# A nanobody against a helical face of a GPW/gp25 family protein

A helical surface that mixes hydrocarbon with charge poses two problems at once: a binder must cover the nonpolar side chains while leaving their polar neighbours either a partner or access to water. The site studied here, on a GPW/gp25 family protein from Hyphomicrobiales, was of this kind, with leucine, valine and methionine among glutamates and arginines. All structures and binding effects described were computed rather than measured and, however reasonable, remain predictions.

Target sequence: MQIAFPYTFDANRSTALAIGPAHVRQMLEQLLFTMPGERVNRPDFGCGIQRMVFAPQSTEVMATLQALVESEIHRWMGDVISLRKLEVFSEDATLRVLLEYQLPRDNTVRAERFERTV

Starting nanobody (VHH): QVQLVESGGGLVQPGGSLRLSCVDSRSSFRVLISNWYRQAPGKERELVAALVSDGYTKYADSVKGRFTISRDNAKNTVYLQMRDLKPEDTAVYYCNLVYEDNFEFGPWGQGTQVTVSS

Structure prediction before any mutation:
Amino acid sequence: MQIAFPYTFDANRSTALAIGPAHVRQMLEQLLFTMPGERVNRPDFGCGIQRMVFAPQSTEVMATLQALVESEIHRWMGDVISLRKLEVFSEDATLRVLLEYQLPRDNTVRAERFERTV
Amino acid sequence: QVQLVESGGGLVQPGGSLRLSCVDSRSSFRVLISNWYRQAPGKERELVAALVSDGYTKYADSVKGRFTISRDNAKNTVYLQMRDLKPEDTAVYYCNLVYEDNFEFGPWGQGTQVTVSS
């Protein structure tokens, strides 16, 4: 990782130190699609959300899934973003995830789309 | 075989309290998410509260501050403590669990009726 500008090794860091939108998207992708146990040094990291591709598409299932993703974001990314909205769809073995979130540092609201074919 | 037994419902006056229980007979499975849902007459079943195994909780807006979900792992029991009950809380309450091993939503039980009426 390059040293972030304007602060190198940044002694005055905030919770979102030198993290740009592309990096946040990458963190979210890893959080959503990493299976628990996949990371040796953080075996409890990851939603493994692709497991939902074969789940019933009901309001109950989606509400429960949102609670899981909120929990993981709060645990691993709570100082980076605030989740605003989550929608998860499954069609033809493809899982689509729509996320809307806010960056607390500058109040920017972003929407991201993720796709995984299983 | 999945067997969830809800209990603790009843008739209560507005402002009253009830504690619902949900016993899971399968003690060898690790629970990832514990949920309480409710279904009022003529309405869709809605998520009331969710408890993720890491301690994160999520509540429906209509019950925040009045309901508390908890789990006693030693007893394989999920609780919903309901306080300041209102007529709109009248519904059949169901628990449902998501297990780490198979990440599947089990069949629904018969539920427990909660009626809030003066």

Residues were numbered sequentially along each chain, not by an antibody scheme. In the starting model, the nanobody's framework lay against target E60, A63 and T64. Of its three binding loops, CDR1 met target T64 and L68, CDR2 spanned A67 to H74, and CDR3 reached R51 and M52. Each design was made from, and compared with, the best sequence so far, called the parent sequence.

## CDR1 and CDR2 along the helical face

The mutation I33→S shortened a CDR1 side chain that had rested on target T64 and L68. The design scored above the starting sequence and became the parent. Serine only grazed those residues, and binder N35 lost its hydrogen bond to target T64, as did binder Y37 to the target E60 backbone. Framework E44, however, gained one to target T59. The smaller residue may have let the nanobody settle more favourably.

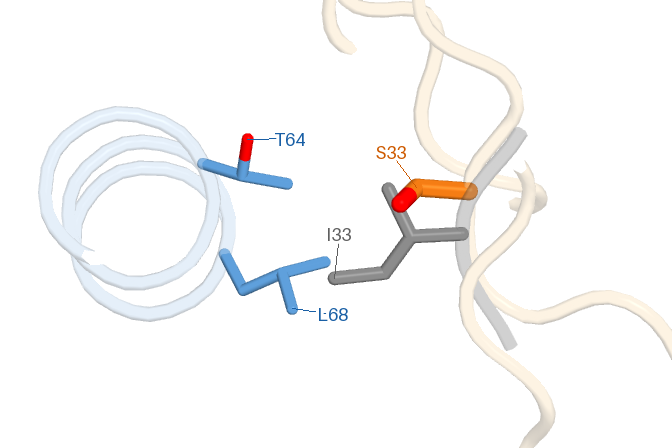
I33→S beside target T64 and L68, with the old side chain gray, the new one orange and target residues blue. Each close-up shows one of several predicted models, with close polar atoms joined by dashes; a bond that most other predictions lack is treated as absent in the text.

In CDR2, Y56→R replaced a tyrosine that hydrogen-bonded to target E70 and lay against E70 and S71. It scored far below the parent sequence, and the complex could not be modelled reliably. A positive charge might have seemed suited to the glutamate, but apparently could not stand in for the phenolic ring.

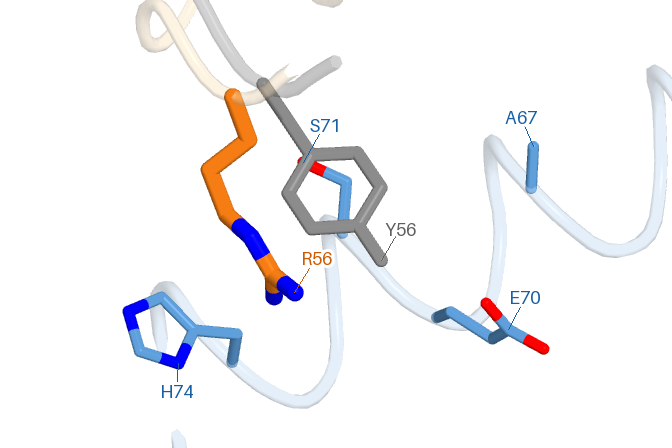
Y56→R with target A67, E70, S71 and H74.

Nearby, binder K58 lay across target A67 and E70 and formed a salt bridge with the latter. K58→G scored far below the parent and yielded no dependable pose. Glycine removed both the charge and the aliphatic stem while loosening the backbone, and any of these could have mattered.

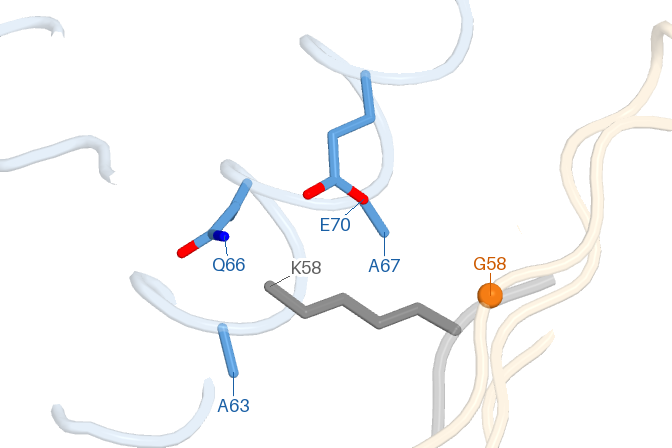
K58→G with target A63, Q66, A67 and E70.

Y56→T put a short, hydroxyl-bearing residue in place of the tyrosine on target E70 and S71. This design scored far below the parent, with its placement uncertain. A hydroxyl so near the backbone probably lacked the reach of tyrosine's, and no ring remained for packing.

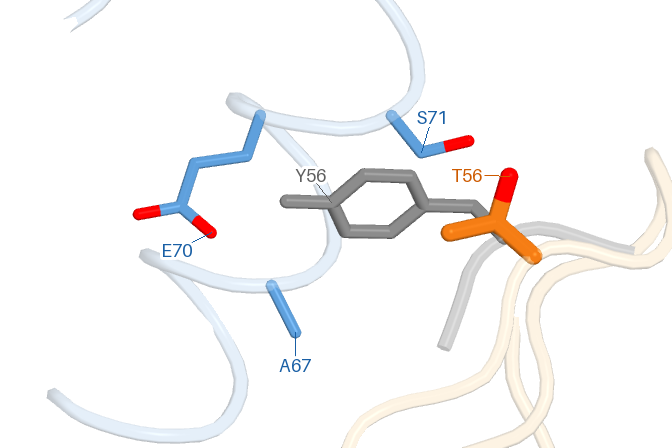
Y56→T with target A67, E70 and S71.

Binder N35, in CDR1, only brushed target T64 in the parent sequence. With N35→I, the design scored far below that parent. Isoleucine made glancing contact with target E60 and T64, while the hydrogen bonds from binder Y37 to target T64 and from binder E44 to target T59 disappeared. Binder D54 also came near the like-charged target E72. The branched, nonpolar residue seemed to have shifted the wider interface.

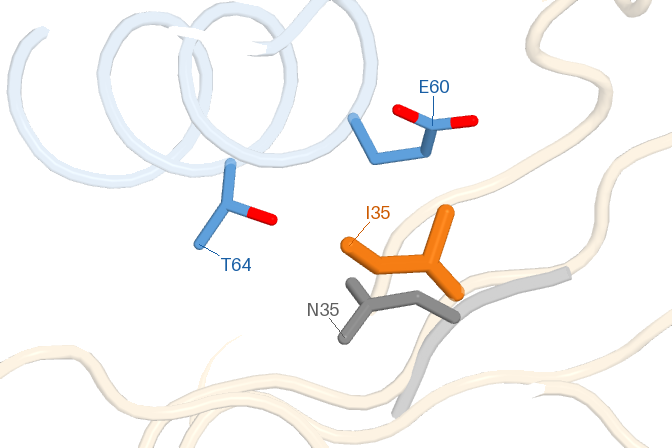
N35→I with target E60 and T64.

S33→Y introduced an aromatic ring where the binder's serine had skimmed target T64 and L68. The result scored far below the parent sequence, and no credible binding arrangement emerged. There was probably too little room for tyrosine against the helix.

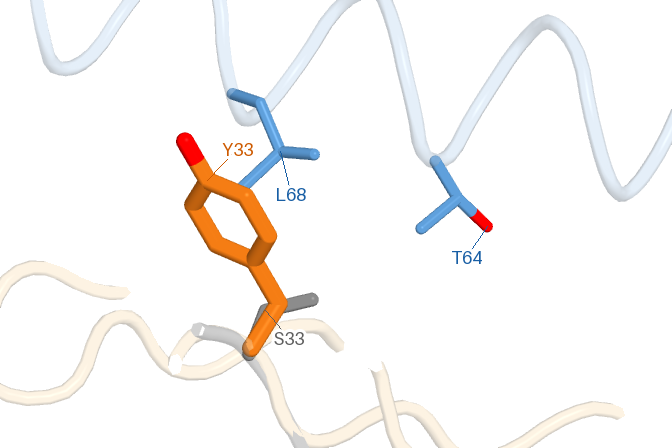
S33→Y, overlaid on the parent's pose, with target T64 and L68.

The double mutation S33→L/E104→V changed the same lightly touching serine and a CDR3 glutamate that had no persistent target contact. It scored far below the parent, although leucine packed against target T64. This fitted a preference for a small residue at binder position 33, but the two mutations could not be separated.

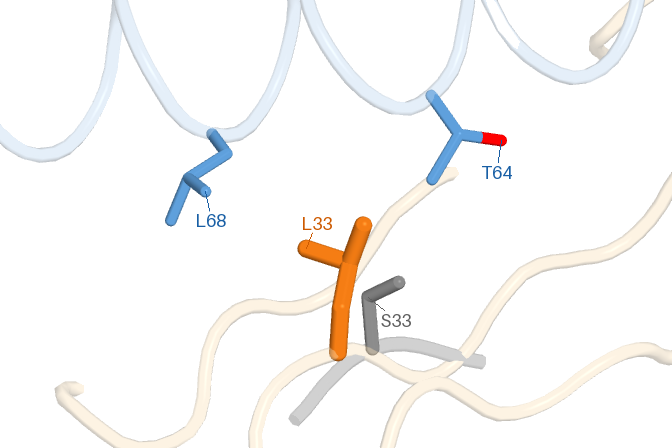
S33→L with target T64 and L68.

Y56→A reduced the binder side chain on target E70 and S71 to a methyl group. The design scored far below the parent and could not be placed with confidence. Because alanine adds neither bulk nor charge, the likeliest cause was the loss of tyrosine's own packing and hydrogen bond.

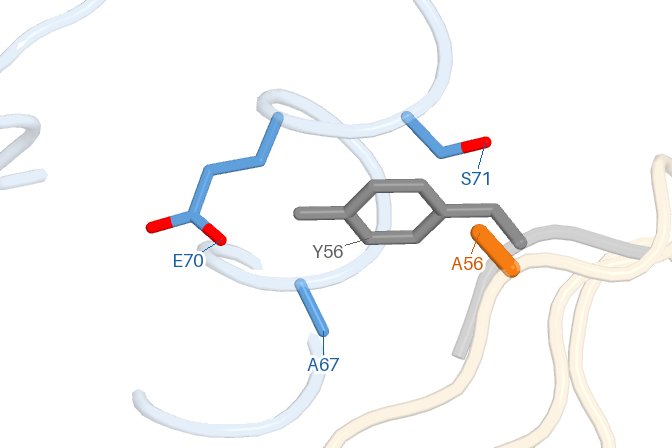
Y56→A with target A67, E70 and S71.

D54→F/Y56→L made CDR2 more hydrophobic, replacing an aspartate hydrogen-bonded to target S71 and the tyrosine on target E70 and S71. The pair scored far below the parent sequence, without a trustworthy pose. Losing the tyrosine could have sufficed, so little could be inferred about phenylalanine.

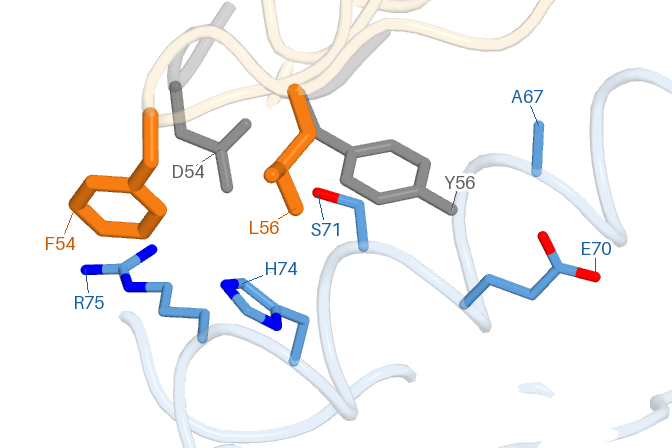
D54→F/Y56→L with target A67, E70, S71, H74 and R75.

## The surfaces flanking target L68

In CDR3, F103→W enlarged an aromatic residue that sat against target R51, M52 and L65. This design scored above the parent sequence and replaced it. Tryptophan kept those contacts and extended to target L68 and V69, suggesting that the broader indole covered this largely nonpolar patch more completely.

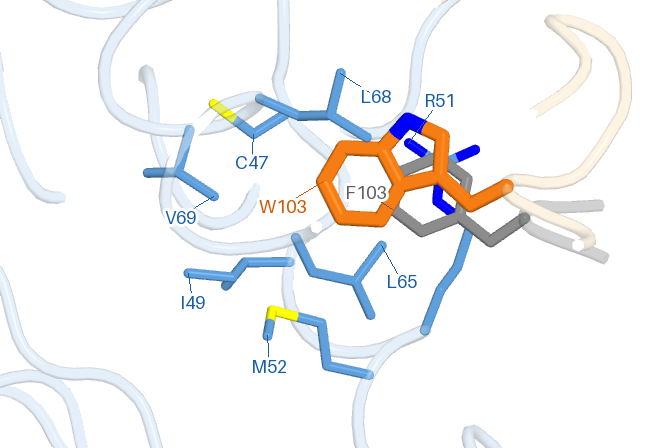
F103→W with target I49, R51, M52, L65, L68 and V69.

V52→S/D54→W altered a CDR2 valine resting on target L68 and S71, and the aspartate hydrogen-bonded to S71. Scoring above the parent, the design was carried forward with both mutations. Serine scarcely met target S71, whereas tryptophan spread over L68, S71, E72 and R75 and hydrogen-bonded to the S71 backbone. The gain could have come from that packing, from the smaller residue at binder position 52, or from removing a negative charge near target E72.

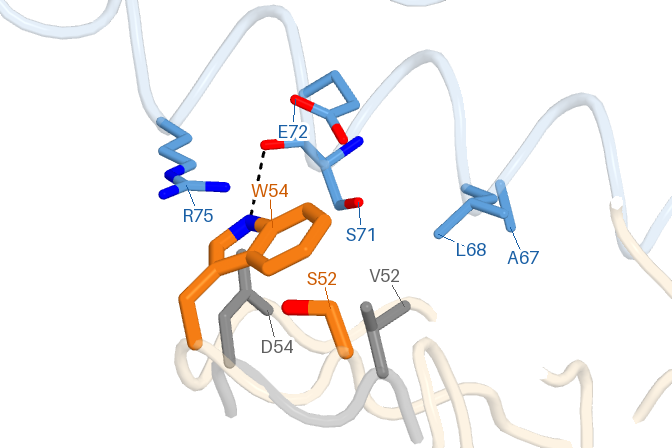
V52→S/D54→W with target A67, L68, S71, E72 and R75.

N35→Q lengthened the CDR1 amide that lightly touched target T64 by one methylene group. It scored far below the new parent. Glutamine packed against T64, but binder W54 lost contact with target L68, and binder F105 with target L65. As with isoleucine, a larger residue here appeared to disturb the fit elsewhere.

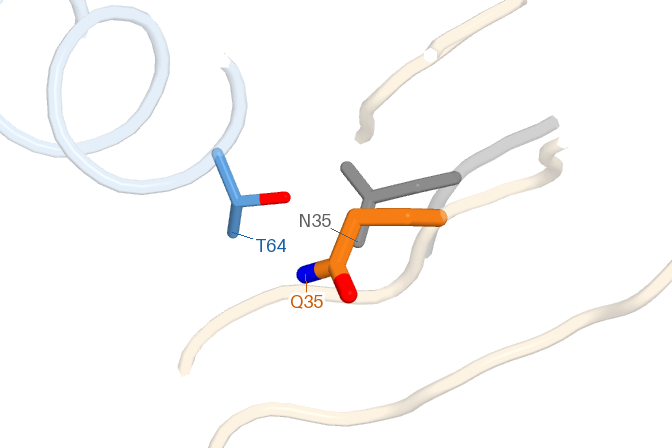
N35→Q with target T64.

Binder L32 lay on target L68, and binder W54 covered target L68, S71, E72 and R75. Changed together as L32→P/W54→L, they gave a design that scored far below the parent. Proline made no lasting target contact, and the new leucine retained only R75. Lost packing or proline's constraint on the CDR1 backbone may have been responsible, though neither mutation was tested alone.

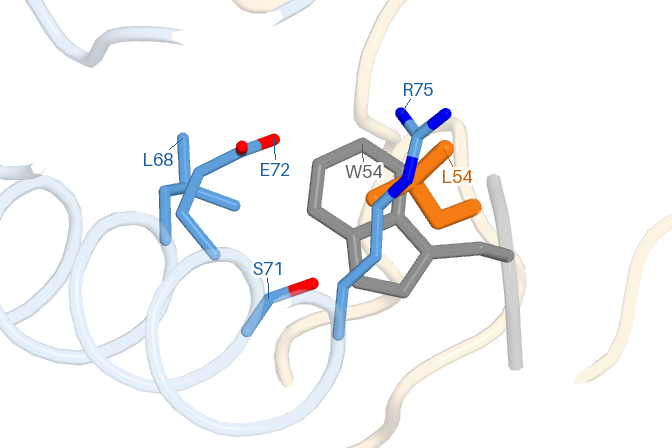
W54→L with target L68, S71, E72 and R75.

W54→N exchanged the indole on target L68, S71, E72 and R75 for a small, neutral amide. The design scored about level with the parent sequence, which was retained. Asparagine kept only the hydrogen bond to the target S71 backbone, while binder S33 and V98 closed on target L68. Tryptophan's broad packing therefore seemed dispensable, pointing to charge removal or V52→S as the source of the earlier gain.

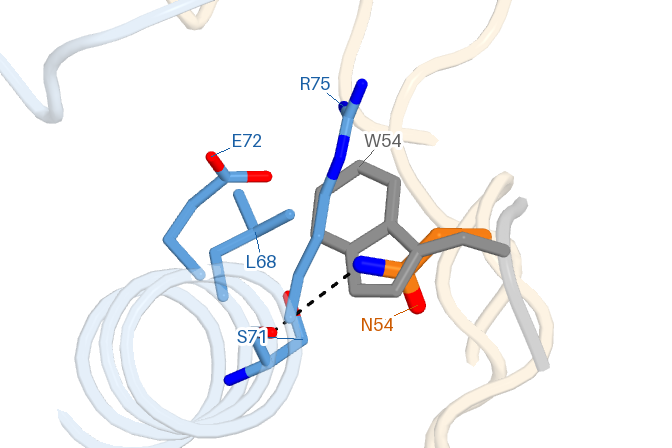
W54→N with target L68, S71, E72 and R75.

## Loop contacts from target I49 to R75

S33→I/W103→G restored isoleucine where serine grazed target T64 and L68, and removed the CDR3 indole, which by then lay against target I49, R51, M52, L65 and L68. The combination scored far below the parent. Isoleucine packed against target A67 and L68, and framework R45 gained a salt bridge to target E60, but glycine hardly reached R51 and M52. Uncovering the nonpolar patch was a likely cost, possibly compounded by bulk at binder position 33.

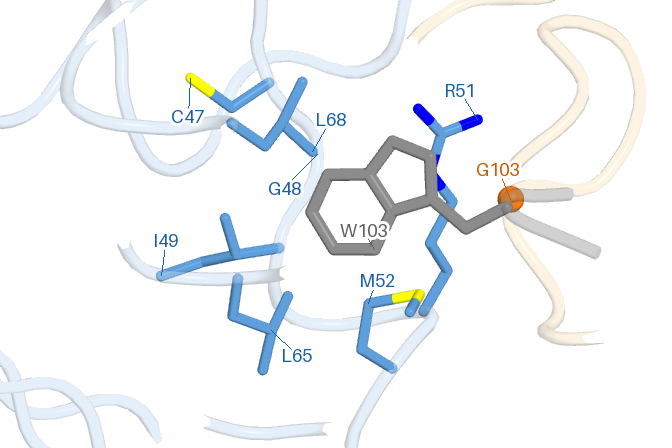
W103→G with target I49, R51, M52, L65 and L68.

In L32→I/Y56→R, the leucine on target L68 became its isomer, and arginine replaced the tyrosine contacting target E70, S71 and H74. This design scored far below the parent sequence, and its pose was unresolved. Y56→R alone had behaved similarly, so the effect of isoleucine remained unknown.

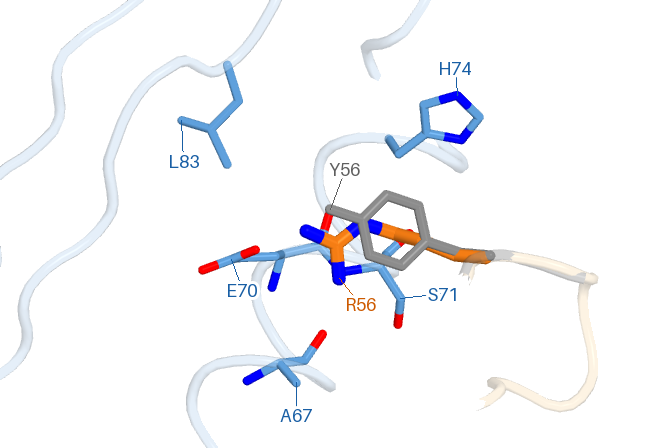
Y56→R, overlaid on the parent's pose, with target A67, E70, S71 and H74.

V98→Q/W103→E made CDR3 more polar, changing a valine at the fringe of target T64 and L68 and the tryptophan on the patch around target M52. It scored far below the parent, and no reliable complex was predicted. Glutamate could in principle have paired with target R51, but probably suited the surrounding hydrocarbon poorly. The glutamine may also have contributed.

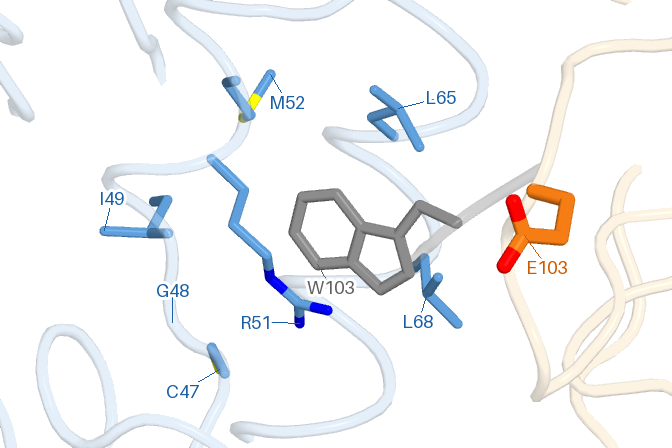
W103→E, overlaid on the parent's pose, with target I49, R51, M52, L65 and L68.

The single mutation V98→S altered only the valine that brushed target T64 and L68. The design scored far below the parent sequence. Serine made the same faint contacts, so these did not explain the result. Binder W54 and F105, however, lost their packing on target L68 and L65 respectively, suggesting that valine helped to position other parts of the binding surface.

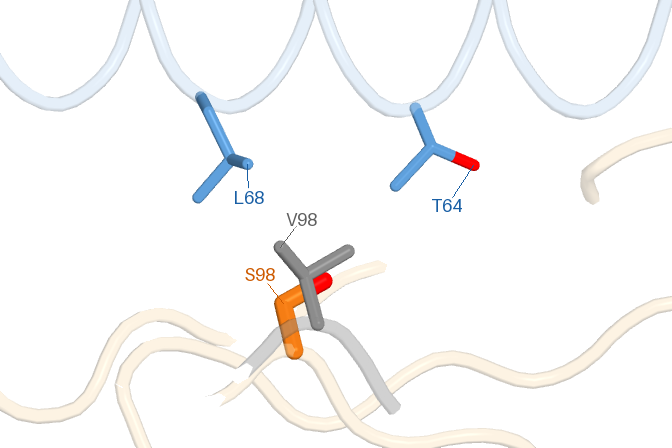
V98→S with target T64 and L68.

W54→Q placed a flexible, neutral amide where the indole had covered target L68, S71, E72 and R75. It scored roughly even with the parent, and tryptophan was kept. Glutamine packed only against target R75, binder S52 gained a hydrogen bond to target S71, and binder S33 and V98 took over from L32 and W103 on target L68. As with asparagine, neighbouring residues appeared to compensate.

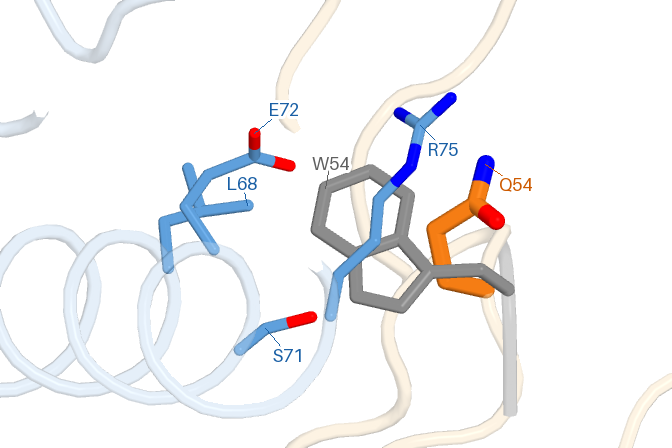
W54→Q with target L68, S71, E72 and R75.

## The interface as a whole

The best design carried I33→S/V52→S/D54→W/F103→W. It scored far above the starting nanobody, and its interface was predicted with confidence.

Final sequence: QVQLVESGGGLVQPGGSLRLSCVDSRSSFRVLSSNWYRQAPGKERELVAALSSWGYTKYADSVKGRFTISRDNAKNTVYLQMRDLKPEDTAVYYCNLVYEDNWEFGPWGQGTQVTVSS

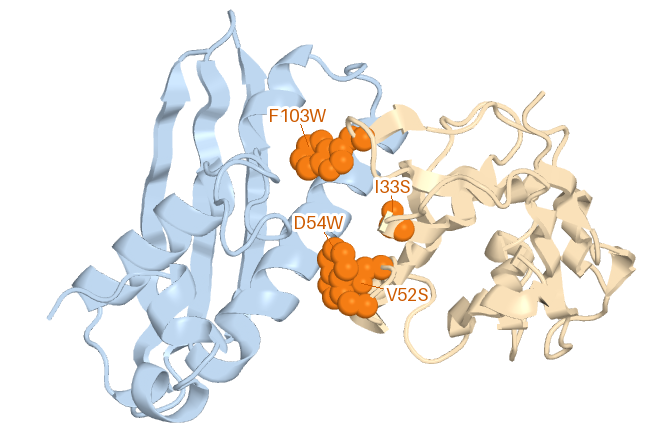
The final complex, with the target pale blue, the binder pale orange and side chains that differ from the start as orange spheres.

The predictions favoured a binder anchored in two regions. One was the nonpolar patch around target I49, M52, L65 and L68, best served by a large aromatic residue at binder position 103, with F105 and L32 packing alongside. The other was target E70, held by the ring and hydroxyl of binder Y56 and the positive charge of K58. Every design lacking either of that pair scored far below its parent. Framework Y37, E44, L47 and W108 completed the modelled interface along target T59 to T64, although, like F105, they were never mutated.

Elsewhere in the binder, the predictions favoured a small serine at position 33, asparagine at 35 and valine at 98, even though each hardly touched the target. With serine at 52, position 54 accepted tryptophan, asparagine or glutamine, all neutral and capable of hydrogen bonding. The changes to avoid, on these predictions, were added bulk at 33 or 35, a polar residue at 98, replacement of Y56 or K58 and, on the less direct evidence of paired mutations, proline at 32 or loss of the aromatic ring at 103.